Designing a minibinder against an acetolactate synthase small subunit

The target was the small subunit of acetolactate synthase from a Nitrososphaeria archaeon, or possibly one domain of it. The site comprised a helix, the loop following it and neighboring strands.

Target sequence: MARYQLQLLLSSQPEALAKLFLLIRQGRLSLLEANVKQEESGVFRAELLIDGRVEKINWLINKLMFYPYFKKIEPTPIEVS

Starting binder, 81 residues: SEEEEEEFERMLKKGVAIYKRGEEEEEEEEMLELAEKLVSFLARKFGLSEIKAQILLKALINLAADPNSEEALEAFLSIIQ

The target helix presented Asn58, Trp59, Ile61, Asn62, Lys63, Leu64 and Met65. The loop ran from Phe66 to Phe70, and the strands included Tyr4, Leu9, Lys71, Lys72, Ile73 and Pro75. The binder met this surface mainly with its second and third helices. All structures here were modeled, and every effect on binding is a prediction, with nothing measured. Each mutant was built on the current lead, initially the starting binder, and compared with it. Changes always refer to binder positions.

The mutant L32I+E36Q+Q54S ranked far worse. In the binder's second helix, Leu32 had rested against target Trp59, Asn62 and Lys63, while Glu36 grazed target Asn62. Gln54, in the third helix, had hydrogen bonded to the target's Asn58 backbone and Asn62 while lying against its Ile61 and Met65. Serine is probably too short to do the same, but the mutant had no reliable bound model to show this.

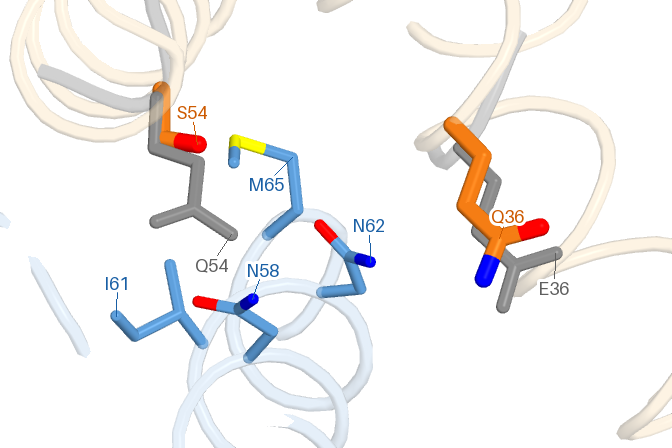
Q54S and E36Q near target Asn58, Ile61, Asn62 and Met65, with old side chains gray, new ones orange and target residues blue. Here and below, any dashes link polar atoms that lie close in one sampled model; a bond that most other predictions lack is treated as absent in the text.

With E36D+L38S, predicted binding was weaker. Both second-helix residues had been peripheral, Glu36 brushing target Asn62 and Leu38 brushing target Phe66. The mutant could not be placed with confidence, and such light contacts explained little. Aspartate and serine both favor helices less than the residues they replaced, which may have mattered.

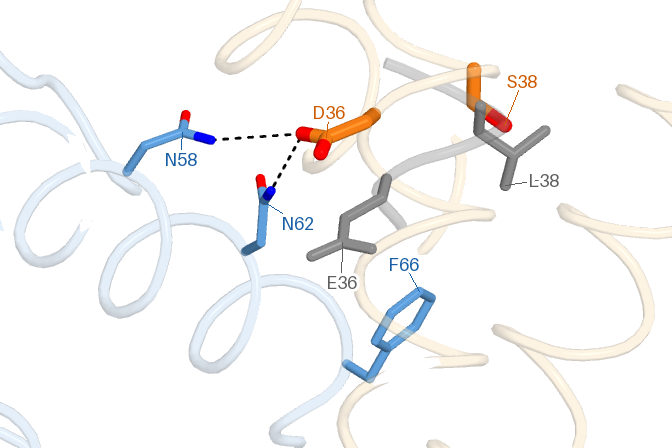
E36D and L38S beside target Asn58, Asn62 and Phe66.

A35I+I51E made predicted affinity fall sharply and left the binding mode uncertain. The binder's small Ala35 had fitted against target Asn62, Met65 and Phe66, where isoleucine might be crowded. Its Ile51, in the third helix, had lain on target Tyr4, Pro75 and Pro77, a largely nonpolar patch that would compensate a charge poorly. Either change could have been responsible.

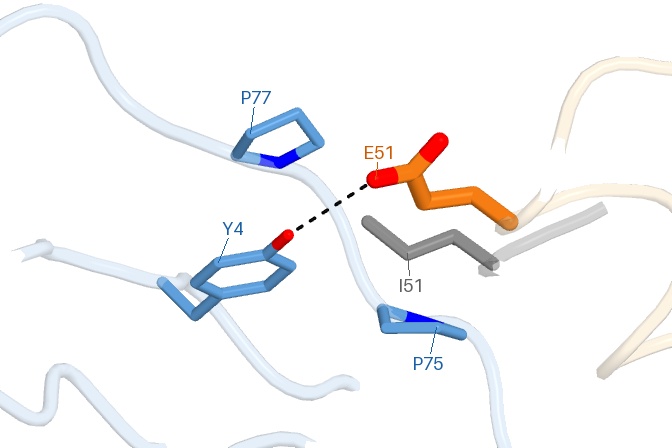
I51E beside target Tyr4, Pro75 and Pro77.

M31N+K58R ranked better and became the current lead. In the third helix, Lys58 had hydrogen bonded to the backbone of target Met65 and Phe70. Arg58 kept these bonds and also reached the backbone of target Leu64. Arginine's broad guanidinium group can donate to several carbonyls, which plausibly suited the end of the target helix. In the second helix, Asn31 only skimmed target Phe66, whereas Met31 had leaned on both Phe66 and Tyr67, but binder Ile18 and Leu38 now settled against that phenylalanine. Neither change was tested alone.

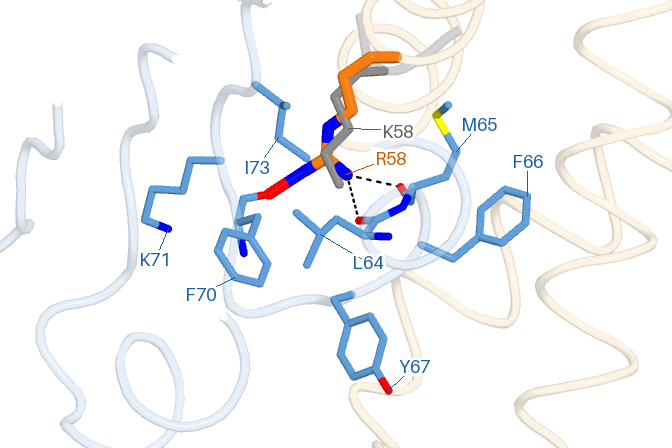
K58R among target Leu64, Met65, Phe66, Tyr67, Phe70, Lys71 and Ile73.

For E36K+I55V+L57A, predicted binding was much weaker, with no dependable pose. Binder Ile55 and Leu57, both in the third helix, had covered target Pro75 and Met65 respectively. The mutant shortened both and reversed a charge at the edge of the site, near target Asn62. The earlier contacts could not reveal whether one change or the combination was at fault.

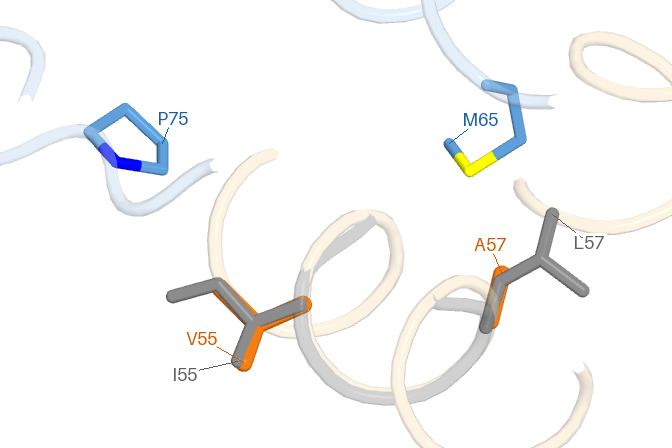
I55V and L57A, overlaid on the earlier design's pose, with target Met65 and Pro75.

E24K+N31S+Q54R also ranked far worse and gave no trustworthy complex. Binder Glu24, in a loop, had no persistent target contact in the current lead, and Asn31 had little. Suspicion therefore fell on the loss of Gln54. Its amide can both donate and accept hydrogen bonds, whereas arginine is longer and only donates, so it may have fitted the target helix poorly.

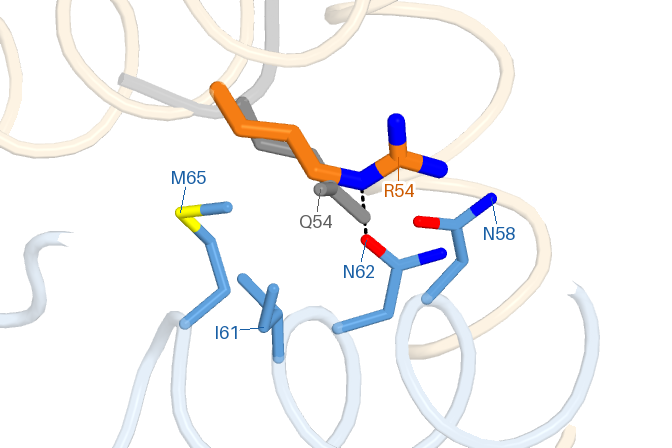
Q54R facing target Asn58, Ile61, Asn62 and Met65.

Predicted affinity fell with G22L+I51V+I61L. Leu22, in the binder's loop, made fuller contact with target Pro68 than glycine had. In the third helix, Val51 still met target Tyr4 and Pro75, and Leu61 still met target Met65 and Phe66. The losses lay elsewhere: binder Tyr19 left target Tyr67, and binder Asn62 lost its hydrogen bond to the backbone of target Lys71. Even conservative changes, it seemed, could accompany shifts in neighboring contacts.

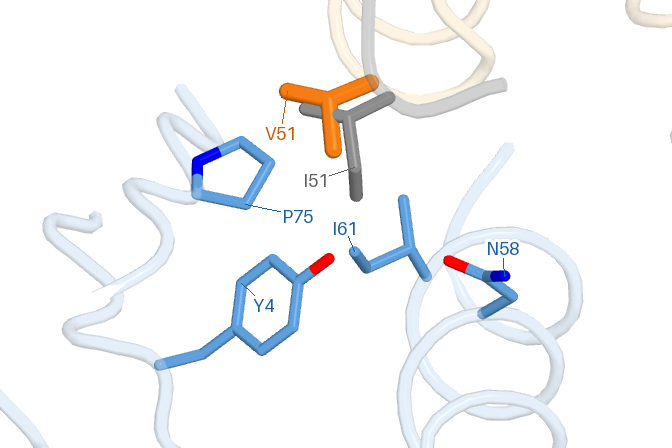
I51V with target Tyr4, Asn58, Ile61 and Pro75.

G22D+E28D+R58I gave far weaker predicted binding and an unresolved pose. Binder Gly22 had only brushed target Pro68. Glu28, in the second helix, had formed salt bridges with target Lys19 and Lys63, which the shorter aspartate might struggle to reach. Isoleucine at binder position 58 had no side-chain donor to replace arginine's bonds to the target backbone.

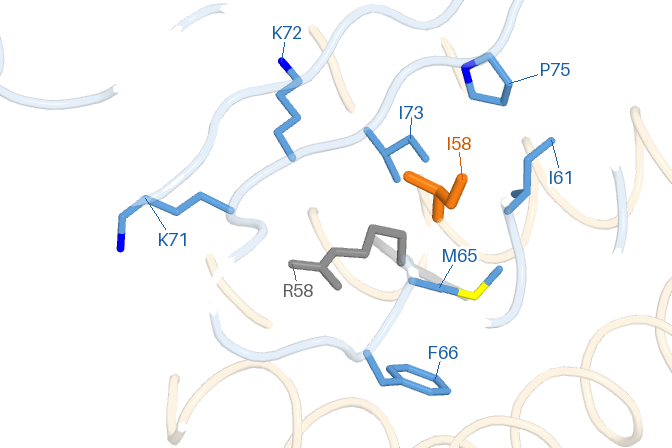
R58I near target Ile61, Met65, Phe66, Lys71, Ile73 and Pro75.

E24H+E50Y+R58E ranked far below the current lead, again without a credible complex. Binder Glu24 had no stable contact to lose, but Glu50, in the third helix, had hydrogen bonded to target Asn58. At binder position 58, a carboxylate replaced the donor that had faced the carbonyls of target Leu64, Met65 and Phe70, an arrangement expected to be repulsive.

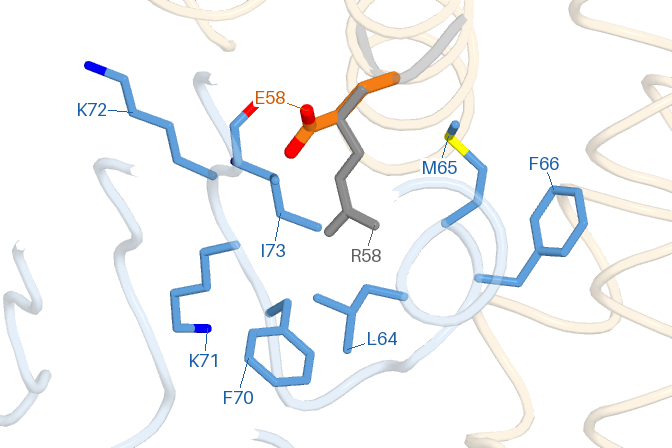
R58E, overlaid on the earlier design's pose, with target Leu64, Met65, Phe70 and Lys71.

A steep fall in predicted affinity followed I51V+Q54L+E71V, and no pose was convincing. Valine at binder position 51 had already proved able to reach target Tyr4 and Pro75. Leucine, however, could not reproduce the hydrogen bonds of binder Gln54, and valine could not keep the salt bridge from Glu71, in the binder's fourth helix, to target Lys72. These polar losses were the likelier causes.

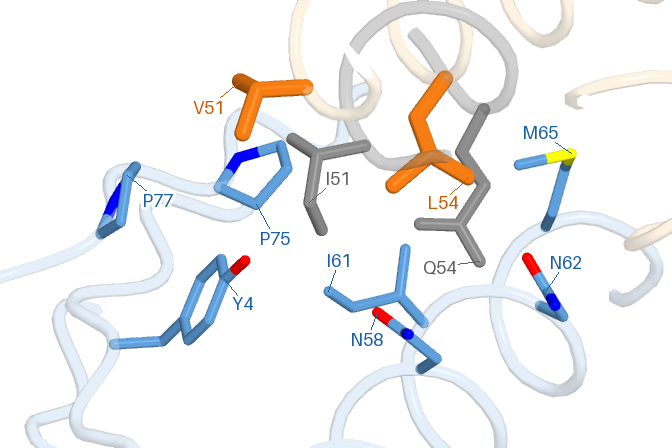
Q54L and I51V with target Tyr4, Asn58, Ile61, Asn62, Met65 and Pro75.

E28Y+I51S+R58D ranked far worse, with its placement undetermined. It removed the binder's charge partner for target Lys19 and Lys63, shrank the nonpolar cover over target Tyr4 and Pro75, and put an acid where Arg58 had bonded to the target backbone. Each was a plausible liability, and their effects could not be separated.

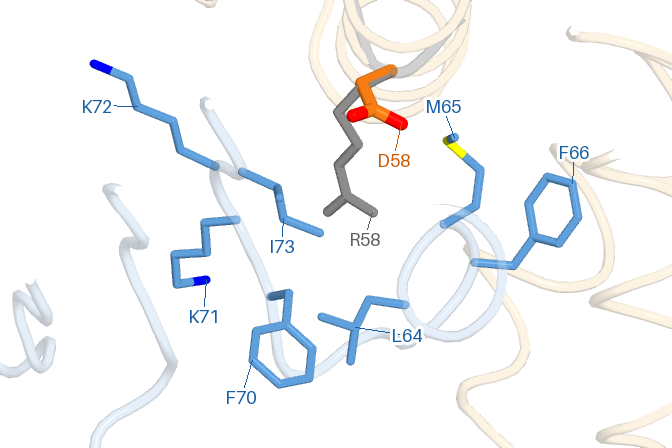
R58D, overlaid on the earlier design's pose, with target Leu64, Met65, Phe70 and Lys71.

Predicted binding was much weaker for E50S+I61A+N62F, which had no reliable pose either. Along the binder's third helix, Glu50 had bonded to target Asn58, Ile61 had packed against target Met65 and Phe66, and Asn62 had bonded to the backbone of target Lys71. Serine and alanine may have been too short to reach their partners, or phenylalanine too bulky for its space.

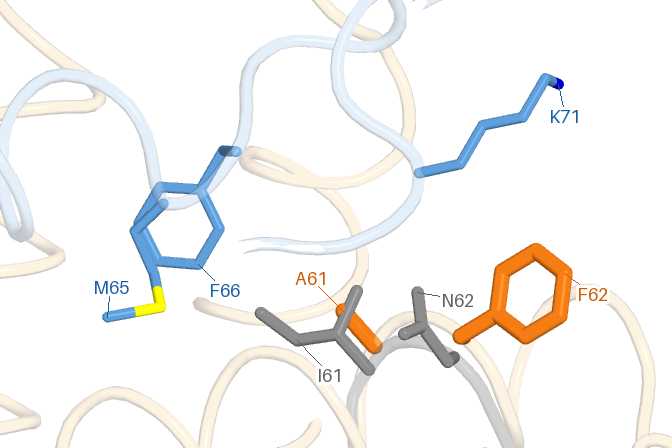
N62F and I61A, overlaid on the earlier design's pose, with target Met65, Phe66 and Lys71.

With L57A+I61V+N62V, predicted affinity rose, and this mutant became the current lead. Binder Ala57 still touched target Met65, while Val61 kept target Phe66 but let go of Met65. Val62 made no lasting target contact, so the hydrogen bond to the target Lys71 backbone was dispensable here. Binder Glu71 gained contact with target Leu9. Smaller side chains may have let the third helix seat more comfortably, although the contacts did not clearly explain the gain.

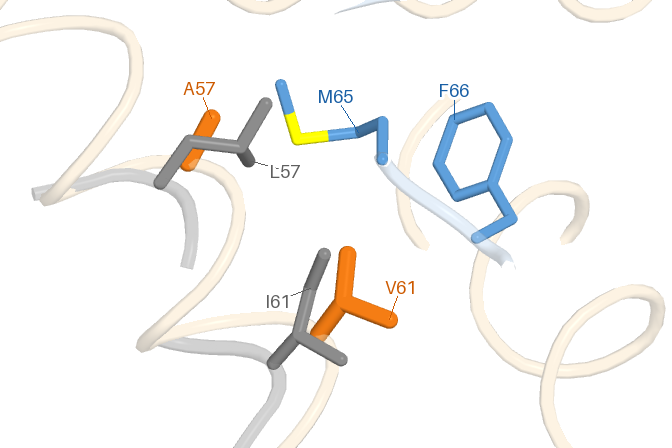
I61V and L57A against target Met65 and Phe66.

E50L+I55D ranked far worse. Binder Leu50 still touched target Asn58 but could not hydrogen bond to it. Asp55 left target Pro75, which isoleucine had covered, and merely grazed target Ile73. Binder Tyr19, Ile51 and Gln54 also lost contact with target Tyr67, Tyr4 and Met65, respectively. Putting a nonpolar group at a polar contact and a charge at a nonpolar one appeared to loosen the wider interface.

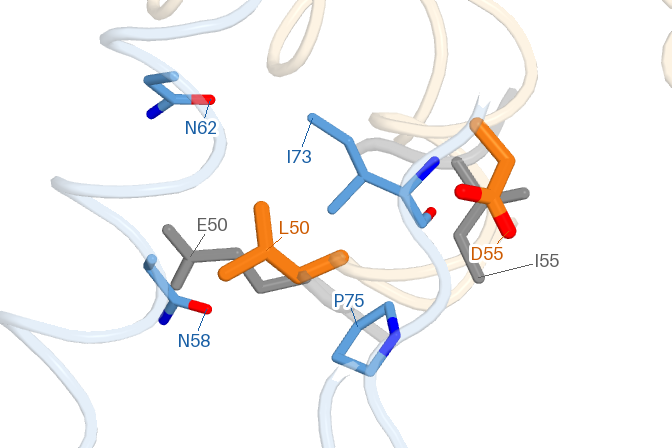
E50L and I55D with target Asn58, Asn62, Ile73 and Pro75.

For G22W+L34F+E50L, predicted affinity dropped heavily and the pose was uncertain. Binder Gly22 had lain just within reach of target Pro68 and Tyr69, and Leu34, in the second helix, had rested on target Phe66. Large rings may have crowded the target loop, while leucine again removed the group that bonded to target Asn58.

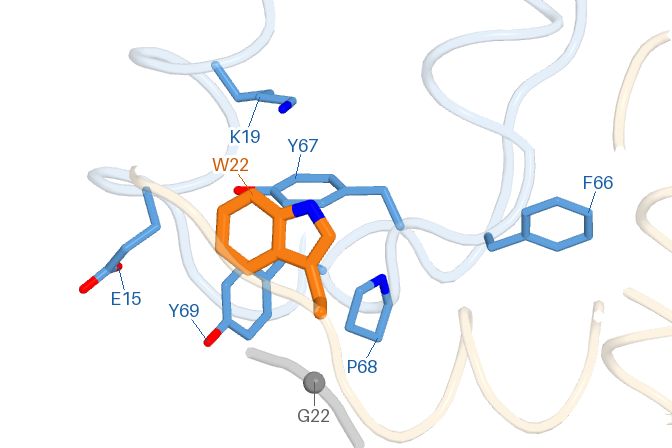
G22W, overlaid on the earlier design's pose, near target Glu15, Lys19, Phe66, Tyr67, Pro68 and Tyr69.

L38I+I55V+A64R gave stronger predicted binding and was carried forward as the current lead. Binder Ile38 stayed on target Phe66 and Val55 on target Pro75, preserving nonpolar contacts with different shapes. Arg64, like the alanine before it, had no steady partner on the target. The contacts offered no clear reason for the improvement.

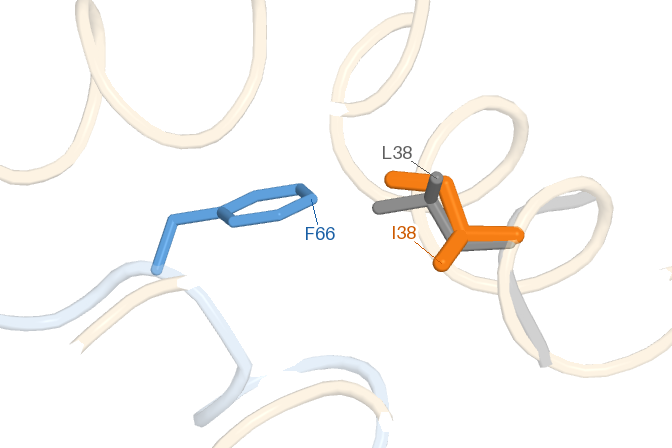
L38I beside target Phe66.

G22Q+E24I+L34V ranked far worse. Binder Gln22 made fuller contact with target Pro68, Ile24 lay on target Tyr67 as Glu24 had in the current lead, and Val34 remained on target Phe66. Nearby, however, the salt bridge to target Lys63 passed from binder Glu28 to Glu27, and binder Leu32 lost target Trp59. This suggested that the loop and second helix had shifted unfavorably.

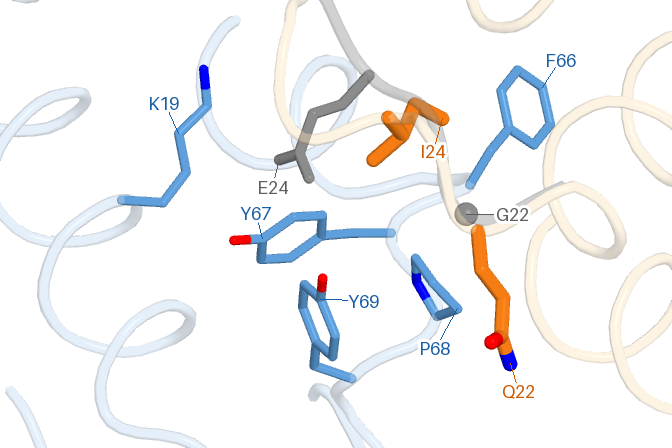
E24I and G22Q near target Lys19, Phe66, Tyr67, Pro68 and Tyr69.

M11L+E27G+E36K left predicted binding essentially unchanged, and the current lead was retained. Binder positions 11, in the first helix, and 27, in the loop, had no consistent target contact before or after. Lys36 grazed target Asn62 just as glutamate had. Each change in the earlier E36K+I55V+L57A mutant had now appeared in a design that held or improved its rank, suggesting that their effects depended on context.

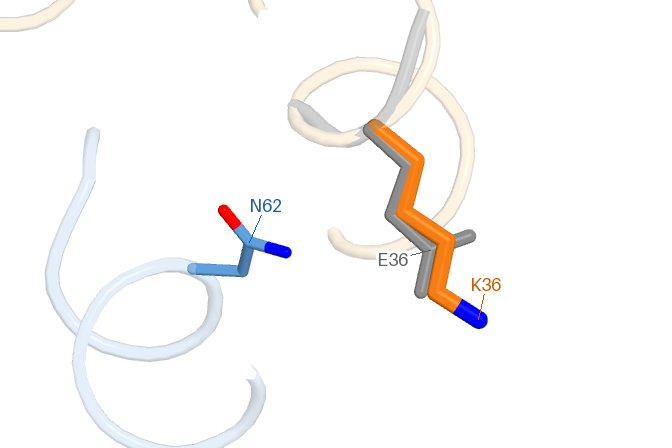
E36K beside target Asn62.

The best design overall carried M31N+L38I+I55V+L57A+K58R+I61V+N62V+A64R. It ranked far better than the start, and its interface was modeled with confidence.

Final sequence: SEEEEEEFERMLKKGVAIYKRGEEEEEEEENLELAEKIVSFLARKFGLSEIKAQVLARALVVLRADPNSEEALEAFLSIIQ

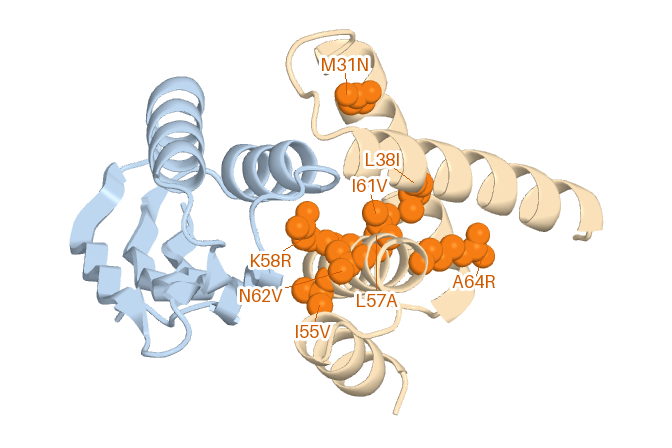
The final complex, with the target pale blue, the binder pale orange and side chains that differ from the start as orange spheres.

The predictions favored a nonpolar cradle for target Phe66, formed by binder Ile18, Tyr19, Leu34, Ala35, Ile38 and Val61. Small side chains at binder positions 35 and 57 suited target Met65, Leu32 covered target Trp59, and the aliphatic Ile51 and Val55 covered target Pro75. Among polar contacts, the models favored arginine at binder position 58, donating to the backbone of target Leu64, Met65, Tyr67 and Phe70, and glutamine at 54, bridging target Asn58 and Asn62. They also retained binder Glu50 for target Asn58 and Glu28 for target Lys63.

The predictions argued against acids at binder positions 51, 55 and 58, against replacing Gln54 or Glu50, and against side chains in place of Gly22. Because changes always came in groups, these are inferred preferences, best supported where different mutants at the same position agreed.